Reshaping a nanobody against the cyanophage Pam3 baseplate plug gp18

The starting design was a 119-residue nanobody that sat across several strands and neighbouring loops of its target, the cyanophage baseplate Pam3 plug gp18 domain-containing protein. Every structure and binding outcome here was computed rather than measured. Numbering runs sequentially along each chain and follows no antibody scheme.

Target sequence: MTIEEIPLTADNQQFSITLAGTTWQVRILWRGSCWVMDLQDERGEALVSGLPLVTGVDLLAQYAWLQPGIKLIVVCDANGQDYPTQTDLGSSSHLVVITE

Starting design: QLQLQESGPGLVKPSETLSLTCTVSGGSVSAPSVIWGWIRQPPGKGLEWIGHIFNGKYTLYEPSLENRVTISVDTSKNQFSLKLSSVTAADTAVYYCARHSLKESSEHRGQGTLVTVSS

Predicted starting complex, target first:
């Protein structure tokens, strides 16, 4: 089991990442009250859209059919903080990959 | 120096609750950007993830154990704990506590403690 942070910034962003042997296109957008994530496969097919970045869950739990081989969690440094703020993404709030 | 030490009974009767404590020294259980976890290794098998606690309250458990497991933190004692209810012989394993620091990109693991479930 490994635990690693996906480095983000507090900006709208899009990038490719390989997780457990699978390449994903990732888009992170601020939607005025929360950050959301969109996932596409390497061919650009939409897999997950509008997934809110919130603590306390595996973000991919509902998408077992993707067989991602990973869990994605959000960790906020401040106790009791349930989601990243507009400005703390990548600094005091973290997107974390857990690989089995 | 940061150290993790597991403690608790080495023998637990079937149907009872296994209870372990991880004592943290050389660091704080409340440290930011840290994920605290429990893993186990049954005899002759690989490591099995049990669960994590982060931000002092959020837990994520292995789905097959979710109904029986509780991980919690005691900041006053600088400890975190594992409770596994309704144990059977299948829960016999070496149990490890672990600390994952996101800032340092590092893992620290205790030495492990054997818990035997036997009648």
């Amino acid at each position: 089991m490994t635990i690693e942070e996906i480095p983000l910034t507090a900006d709208n962003q899009q990038f490719s990442i390989t997780l457990a042997g699978t390449t994903w296109q990732v888009r992170i957008l601020w939607r005025g009250s929360c950050w959301v994530m969109d996932l596409q496969d390497e061919r650009g097919e939409a897999l997950v859209s509008g997934l809110p970045l919130v603590t306390g869950v595996d973000l991919l739990a509902q998408y077992a059919w993707l067989q991602p081989g990973i869990k994605l969690i959000v960790v906020c440094d401040a106790n009791g903080q349930d989601y990243p703020t507009q400005t703390d993404l990548g600094s005091s709030s973290h997107l974390v990959v857990i690989t089995e | 120096q940061l150290q993790l030490q597991e403690s608790g009974p080495g023998l637990v009767k079937p149907s009872e609750t296994l209870s372990l404590t991880c004592t943290v020294s050389g660091g704080s259980v409340s440290a930011p950007s840290v994920i605290w976890g429990w893993i186990r290794q049954p005899p002759g098998k690989g490591l099995e993830w049990i669960g994590h606690i982060f931000n002092g309250k959020y837990t994520l458990y292995e789905p097959s154990l979710e109904n029986r497991v509780t991980i919690s933190v005691d900041t006053s004692k600088n400890q975190f704990s594992l409770k596994l209810s309704s144990v059977t012989a299948a829960d016999t394993a070496v149990y490890y506590c672990a600390r994952h620091s996101l800032k340092e990109s590092s893992e620290h693991r205790g030495q492990g403690t054997l818990v035997t479930v036997s009648s």

CDR2 supplied much of the interface. Its F54 lay against target G56, I73 and V75, N55 hydrogen bonded to the backbone of target C76, K57 and Y58 engaged target D82, and L60 touched target D58. CDR1 met target D77, while binder W49, H52 and H100 gathered around the target's N-terminus.

Round 1 assessed A to S at position 31, F to Y at position 54 and H to Y at position 100, and the binder was predicted to fall far below its parent sequence, the best design so far. The model could not place it reliably, so no contacts showed which replacement was responsible.

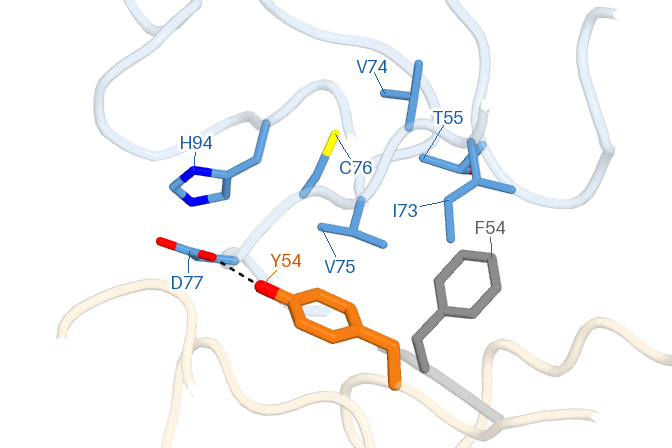
F to Y at position 54, with the old side chain in gray, the new one in orange and target residues, including I73, V75 and D77, in blue. These views use one predicted model apiece and draw its polar contacts as dashes; the text counts only contacts that most of the models share.

In round 2, with I to Y at position 35, N to Y at position 55 and H to I at position 100, predicted affinity dropped sharply. I35 and N55 had touched target V75 and C76, where two tyrosines may have been too bulky, but no dependable structure emerged to check this.

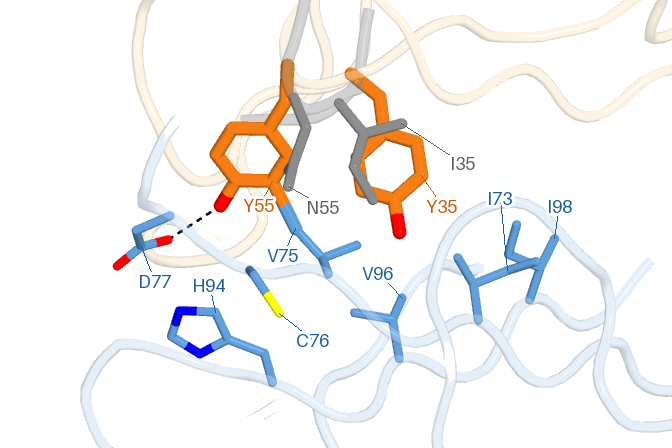
N to Y at position 55 and I to Y at position 35, near target V75, C76 and V96.

Round 3 combined A to R at position 31, K to E at position 57 and H to Y at position 100, and was computed to be highly unfavorable. Glutamate would be expected to repel target D82, the lysine's salt bridge partner, though the uncertain placement left the cause open.

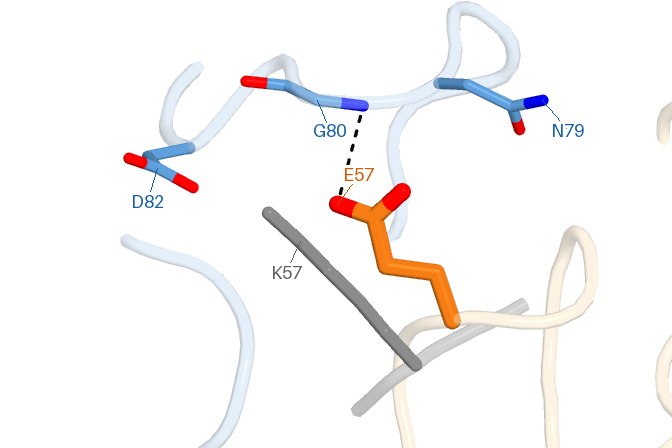
K to E at position 57, beside target N79, G80 and D82.

Round 4 tested K to F at position 57, Y to Q at position 58 and L to F at position 60, and the binder was predicted to outperform its parent. Positions 57 and 58 gave up their bonds to target D82. F57 now lay on target A78 and N79, while Q58 touched target T55 and V75 and hydrogen bonded to the backbone of C76. F60 reached beyond target D58 to V57, K71 and I73, a largely nonpolar surface suited to a broad ring.

The nanobody also shifted, loosening CDR1's hold on target D77 and bringing framework L47 and W49 onto target M1 and I3. All three replacements were carried forward, with none singled out by this round.

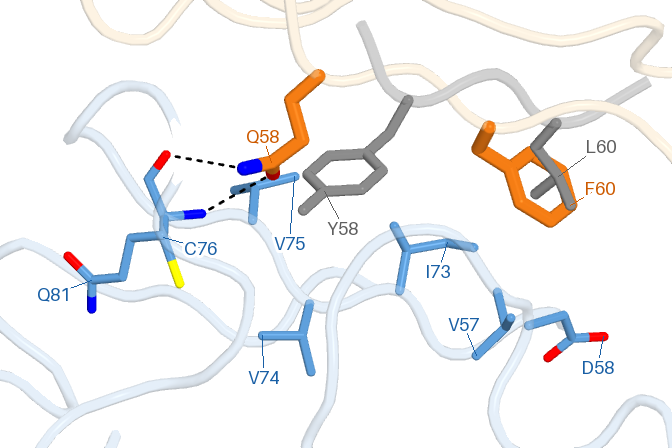
Y to Q at position 58 and L to F at position 60, among target V57, D58, I73, V75 and C76.

In round 5, S to K at position 105 improved predicted affinity and joined the parent sequence. Neither residue made a lasting contact with the target from this CDR3 position, so the contacts did not explain the gain. Added positive charge might have suited a target that is acidic overall.

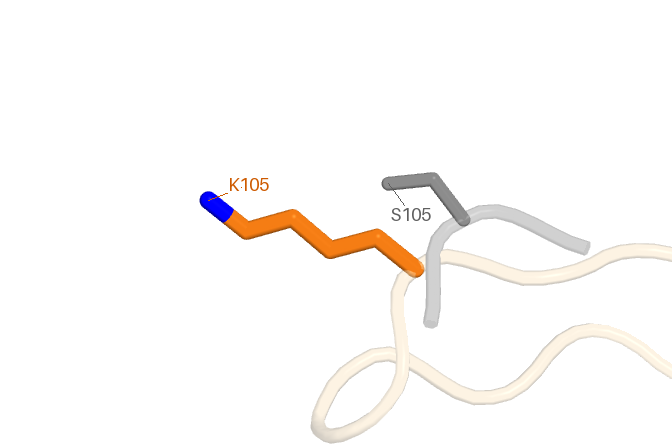
S to K at position 105, with no target residue close enough to draw.

Round 6 brought S to T at position 33, I to W at position 35 and F to L at position 57, a set modelled as strongly unfavorable. Tryptophan may have been too large where I35 met target V96, but the binder found no clear placement and the effects could not be separated.

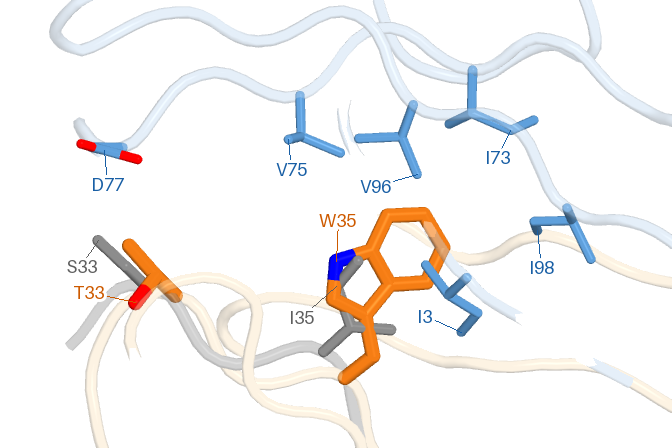
I to W at position 35 and S to T at position 33, near target V75, D77 and V96.

Round 7 assessed L to I at position 102, and the binder was predicted to underperform its parent by a wide margin. Isoleucine kept the contact with target H94 and added E5, but binder Q58 lost its packing against target T55 and V75. Branching closer to the backbone may have disturbed the fit elsewhere in the interface.

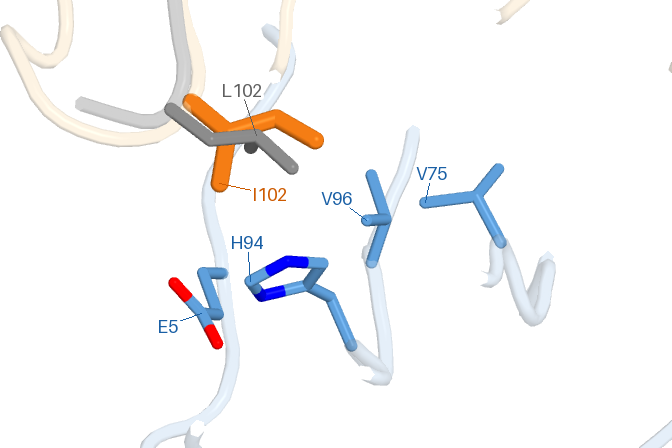
L to I at position 102, beside target E5, V75, H94 and V96.

After F to R at position 57, Q to Y at position 58 and S to D at position 101 in round 8, computed affinity was greatly diminished. R57 traded target A78 and N79 for G80 and a salt bridge with D82. Y58 bonded to the backbone of target Q81 but lost V75 and C76, and position 101 stayed out of steady contact. The new salt bridge apparently could not offset the other changes.

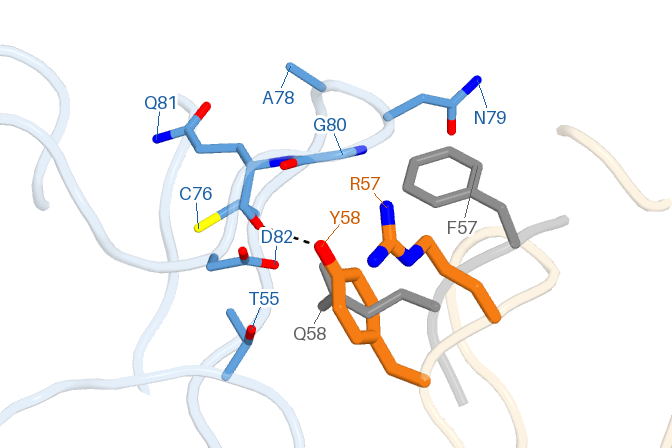
Q to Y at position 58 and F to R at position 57, near target T55, G80, Q81 and D82.

For round 9, Q to W at position 58, F to L at position 60 and H to W at position 100 were predicted to be very unfavorable. They removed the amide that bonded to target C76 and the ring that covered target I73, but no trustworthy complex showed what took their place.

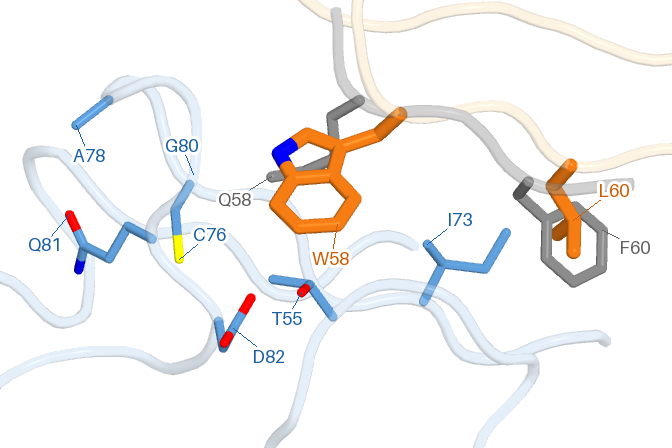
Q to W at position 58 and F to L at position 60, near target T55, I73, C76 and Q81.

Round 10 tried N to Y at position 55 alone, and the modelled binder did far worse than its parent. Asparagine had hydrogen bonded to the backbone of target D77, whereas tyrosine lay on target V75 and D77 and bonded to H94. The nanobody moved, and its I35, L47 and W49 lost target V96, M1 and I3, respectively. Making room for the ring seemed to cost more than it returned.

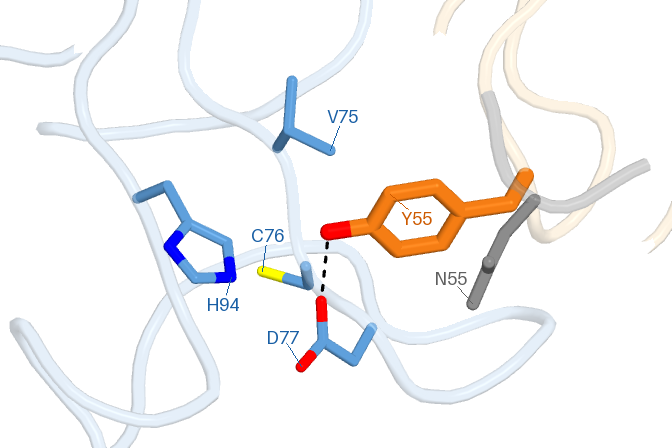
N to Y at position 55, beside target V75, C76, D77 and H94.

With Q to Y at position 58 in round 11, predicted affinity fell steeply, and the binder could not be positioned with confidence. Tyrosine had been the starting residue here, so the shifted interface had perhaps come to rely on the slimmer glutamine reaching the backbone of target C76.

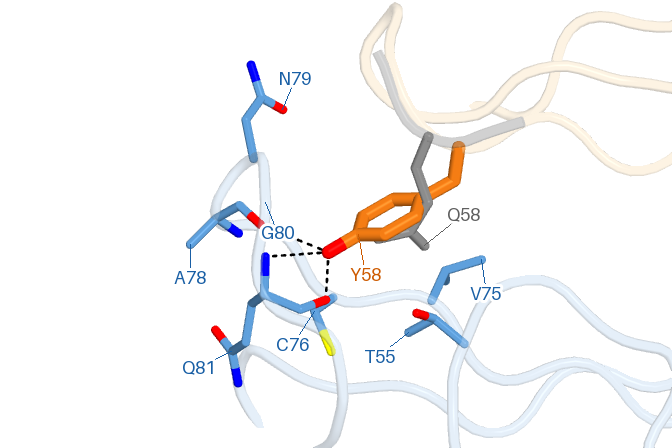
Q to Y at position 58, among target T55, V75, C76 and Q81.

In round 12, F to L at position 60 was computed to be unfavorable. Leucine held target V57 and I73 but no longer reached D58 or K71. Binder L47, W49 and E107 also lost contacts with target M1 and I3, suggesting that the ring helped seat the wider interface.

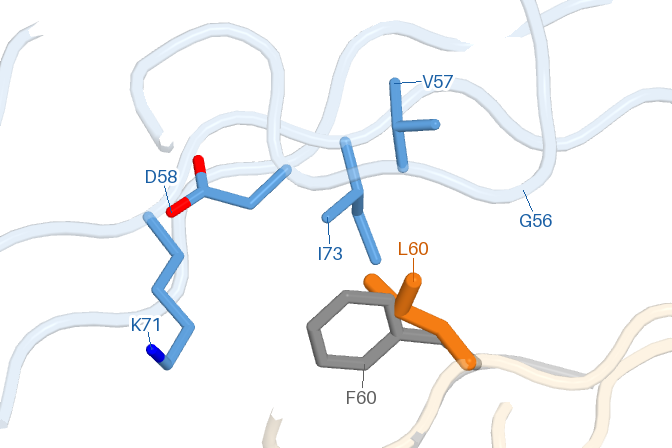
F to L at position 60, against target V57, D58, K71 and I73.

Round 13 assessed F to K at position 57, F to L at position 60 and H to Y at position 100, and the binder was predicted to underperform its parent. K57 kept target N79 but lost A78, and the losses seen with L60 recurred. Y100 touched target I3 as histidine had, so this tyrosine did not always prevent a defined complex.

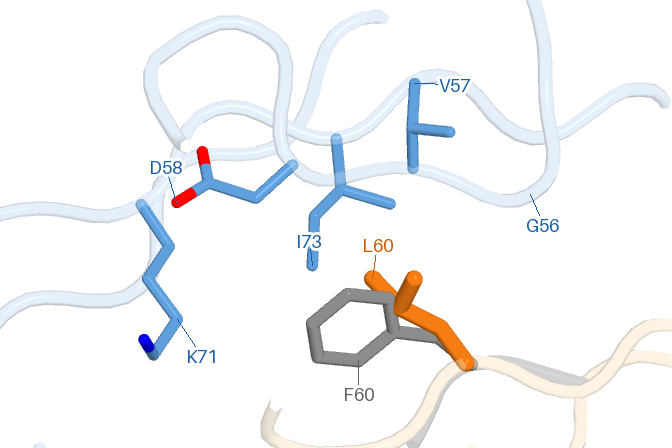
F to L at position 60, with target G56, V57, D58, K71 and I73.

In round 14, F to M at position 60 lowered expected affinity. The flexible methionine reached target V57, D58 and I73 but missed K71. Binder Q58 gained a bond to the backbone of target V74, while binder L47, W49 and H52 lost target M1, I3 and I73, respectively. Length seemed an incomplete substitute for a flat ring.

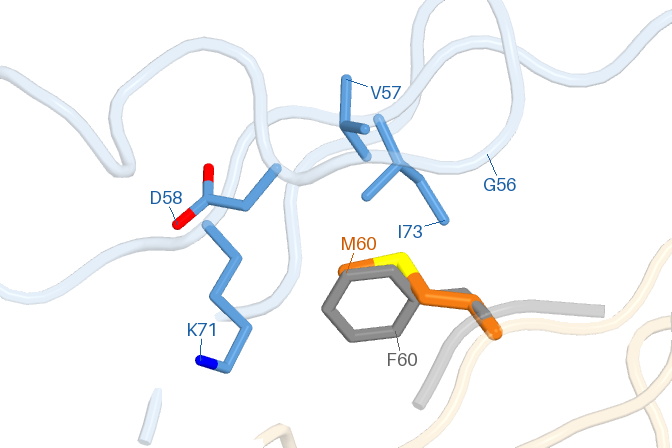
F to M at position 60, beside target V57, D58, K71 and I73.

Round 15, F to S at position 60, was strongly unfavorable in the model. Serine touched only target G56, giving up all of the ring's contacts. It was probably too small and polar to cover this patch.

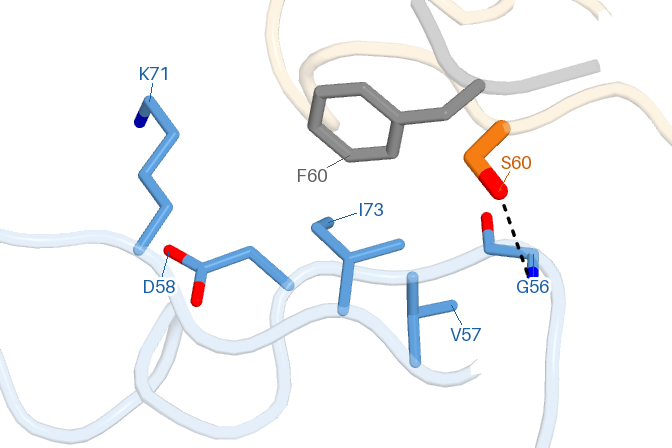
F to S at position 60, near target G56, V57 and I73.

Round 16 tested F to I at position 60, and the binder was predicted to trail its parent. Isoleucine met target G56, V57 and I73 but missed D58 and K71, and the same N-terminal target contacts disappeared as with leucine. Keeping some nonpolar cover likely explained why these replacements cost less than serine.

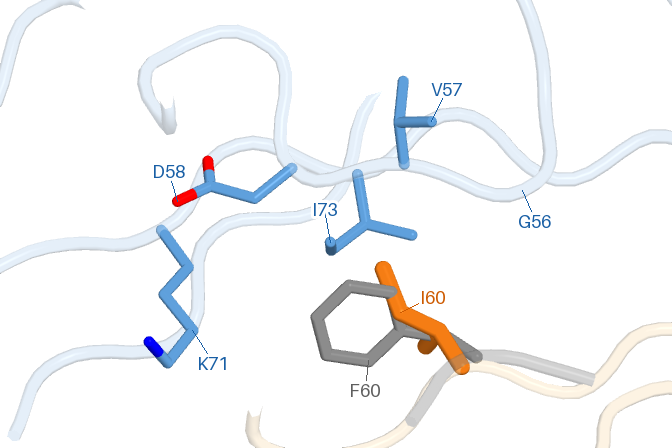
F to I at position 60, against target G56, V57, K71 and I73.

With F to Y at position 54 in round 17, predicted affinity improved, and the replacement entered the parent sequence. The ring stayed on target V75 and C76 and now also touched and hydrogen bonded to D77. The hydroxyl seemed to add a polar bond without sacrificing packing. In round 1, its companions or the earlier interface may have hidden this benefit.

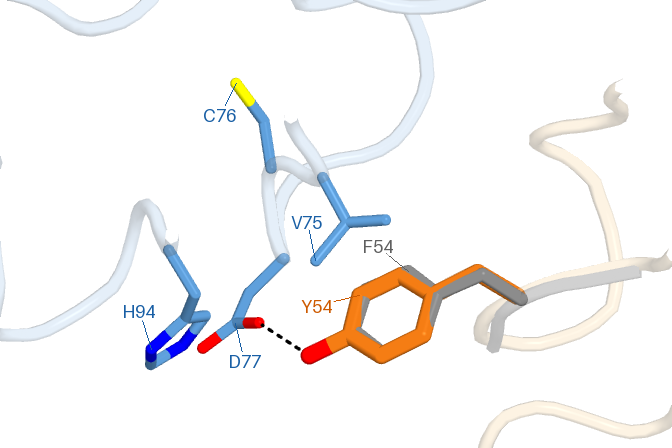
F to Y at position 54, beside target V75, C76, D77 and H94.

Round 18 applied Q to Y at position 58 to this new parent, and the prediction was highly unfavorable. Tyrosine kept target T55 and the bond to Q81, but left V75 and exchanged the backbone bond to C76 for one to A78. Binder F57 lost target A78 and binder L47 lost target M1, as though the ring had pushed its surroundings out of place.

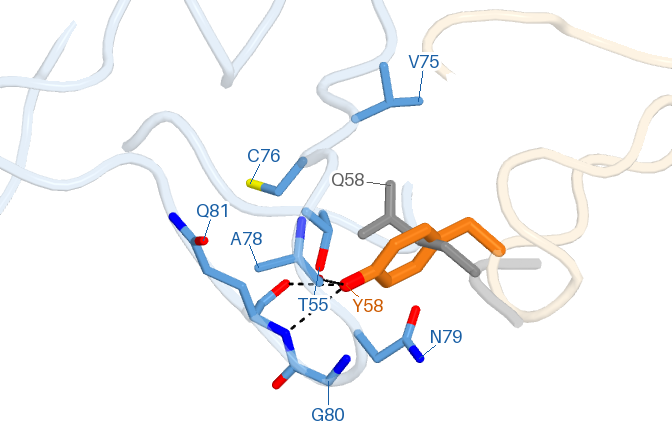
Q to Y at position 58, among target T55, C76, A78 and Q81.

Round 19 assessed Y to H at position 54, N to R at position 55 and F to Q at position 60, and the binder was predicted to do far worse than its parent. The set replaced both hydrogen bonding partners of target D77 and the ring over target I73. Without a reliable structure, the loss could not be divided among them.

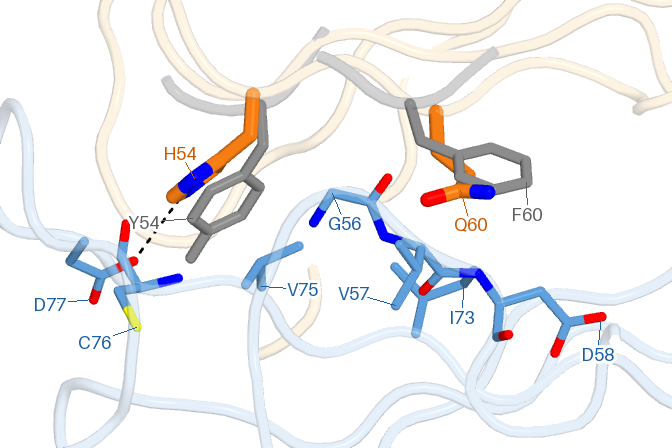
F to Q at position 60 and Y to H at position 54, near target V57, I73, V75 and D77.

The best design came from round 17 and was predicted to bind far better than the start, with a confidently modelled interface. It carried F to Y at position 54, K to F at position 57, Y to Q at position 58, L to F at position 60 and S to K at position 105.

Final design: QLQLQESGPGLVKPSETLSLTCTVSGGSVSAPSVIWGWIRQPPGKGLEWIGHIYNGFQTFYEPSLENRVTISVDTSKNQFSLKLSSVTAADTAVYYCARHSLKEKSEHRGQGTLVTVSS

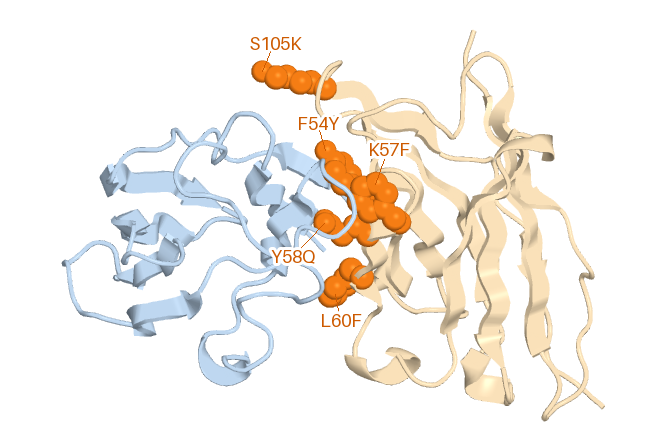
The whole final complex, with the target in pale blue, the binder in pale orange and side chains that differ from the start as orange spheres.

Against this target, the predictions favored an interface carried by CDR2. Position 60 did best with phenylalanine spanning target V57, D58, K71 and I73, and position 54 with tyrosine reaching target D77. The amides of binder N55 and Q58 suited the target backbone at C76, D77 and Q81. Binder F57 covered target A78 and N79, though it was never tested alone. Beyond CDR2, the favored design kept L47 and W49 on the target's N-terminus and L102 against target H94 and V96, and it benefited from lysine at position 105 for reasons the contacts left unclear.

The predictions argued against tyrosine at position 55 or 58, isoleucine at position 102, and aliphatic or, especially, small polar side chains at position 60. They favored a new contact when it left the existing packing in place.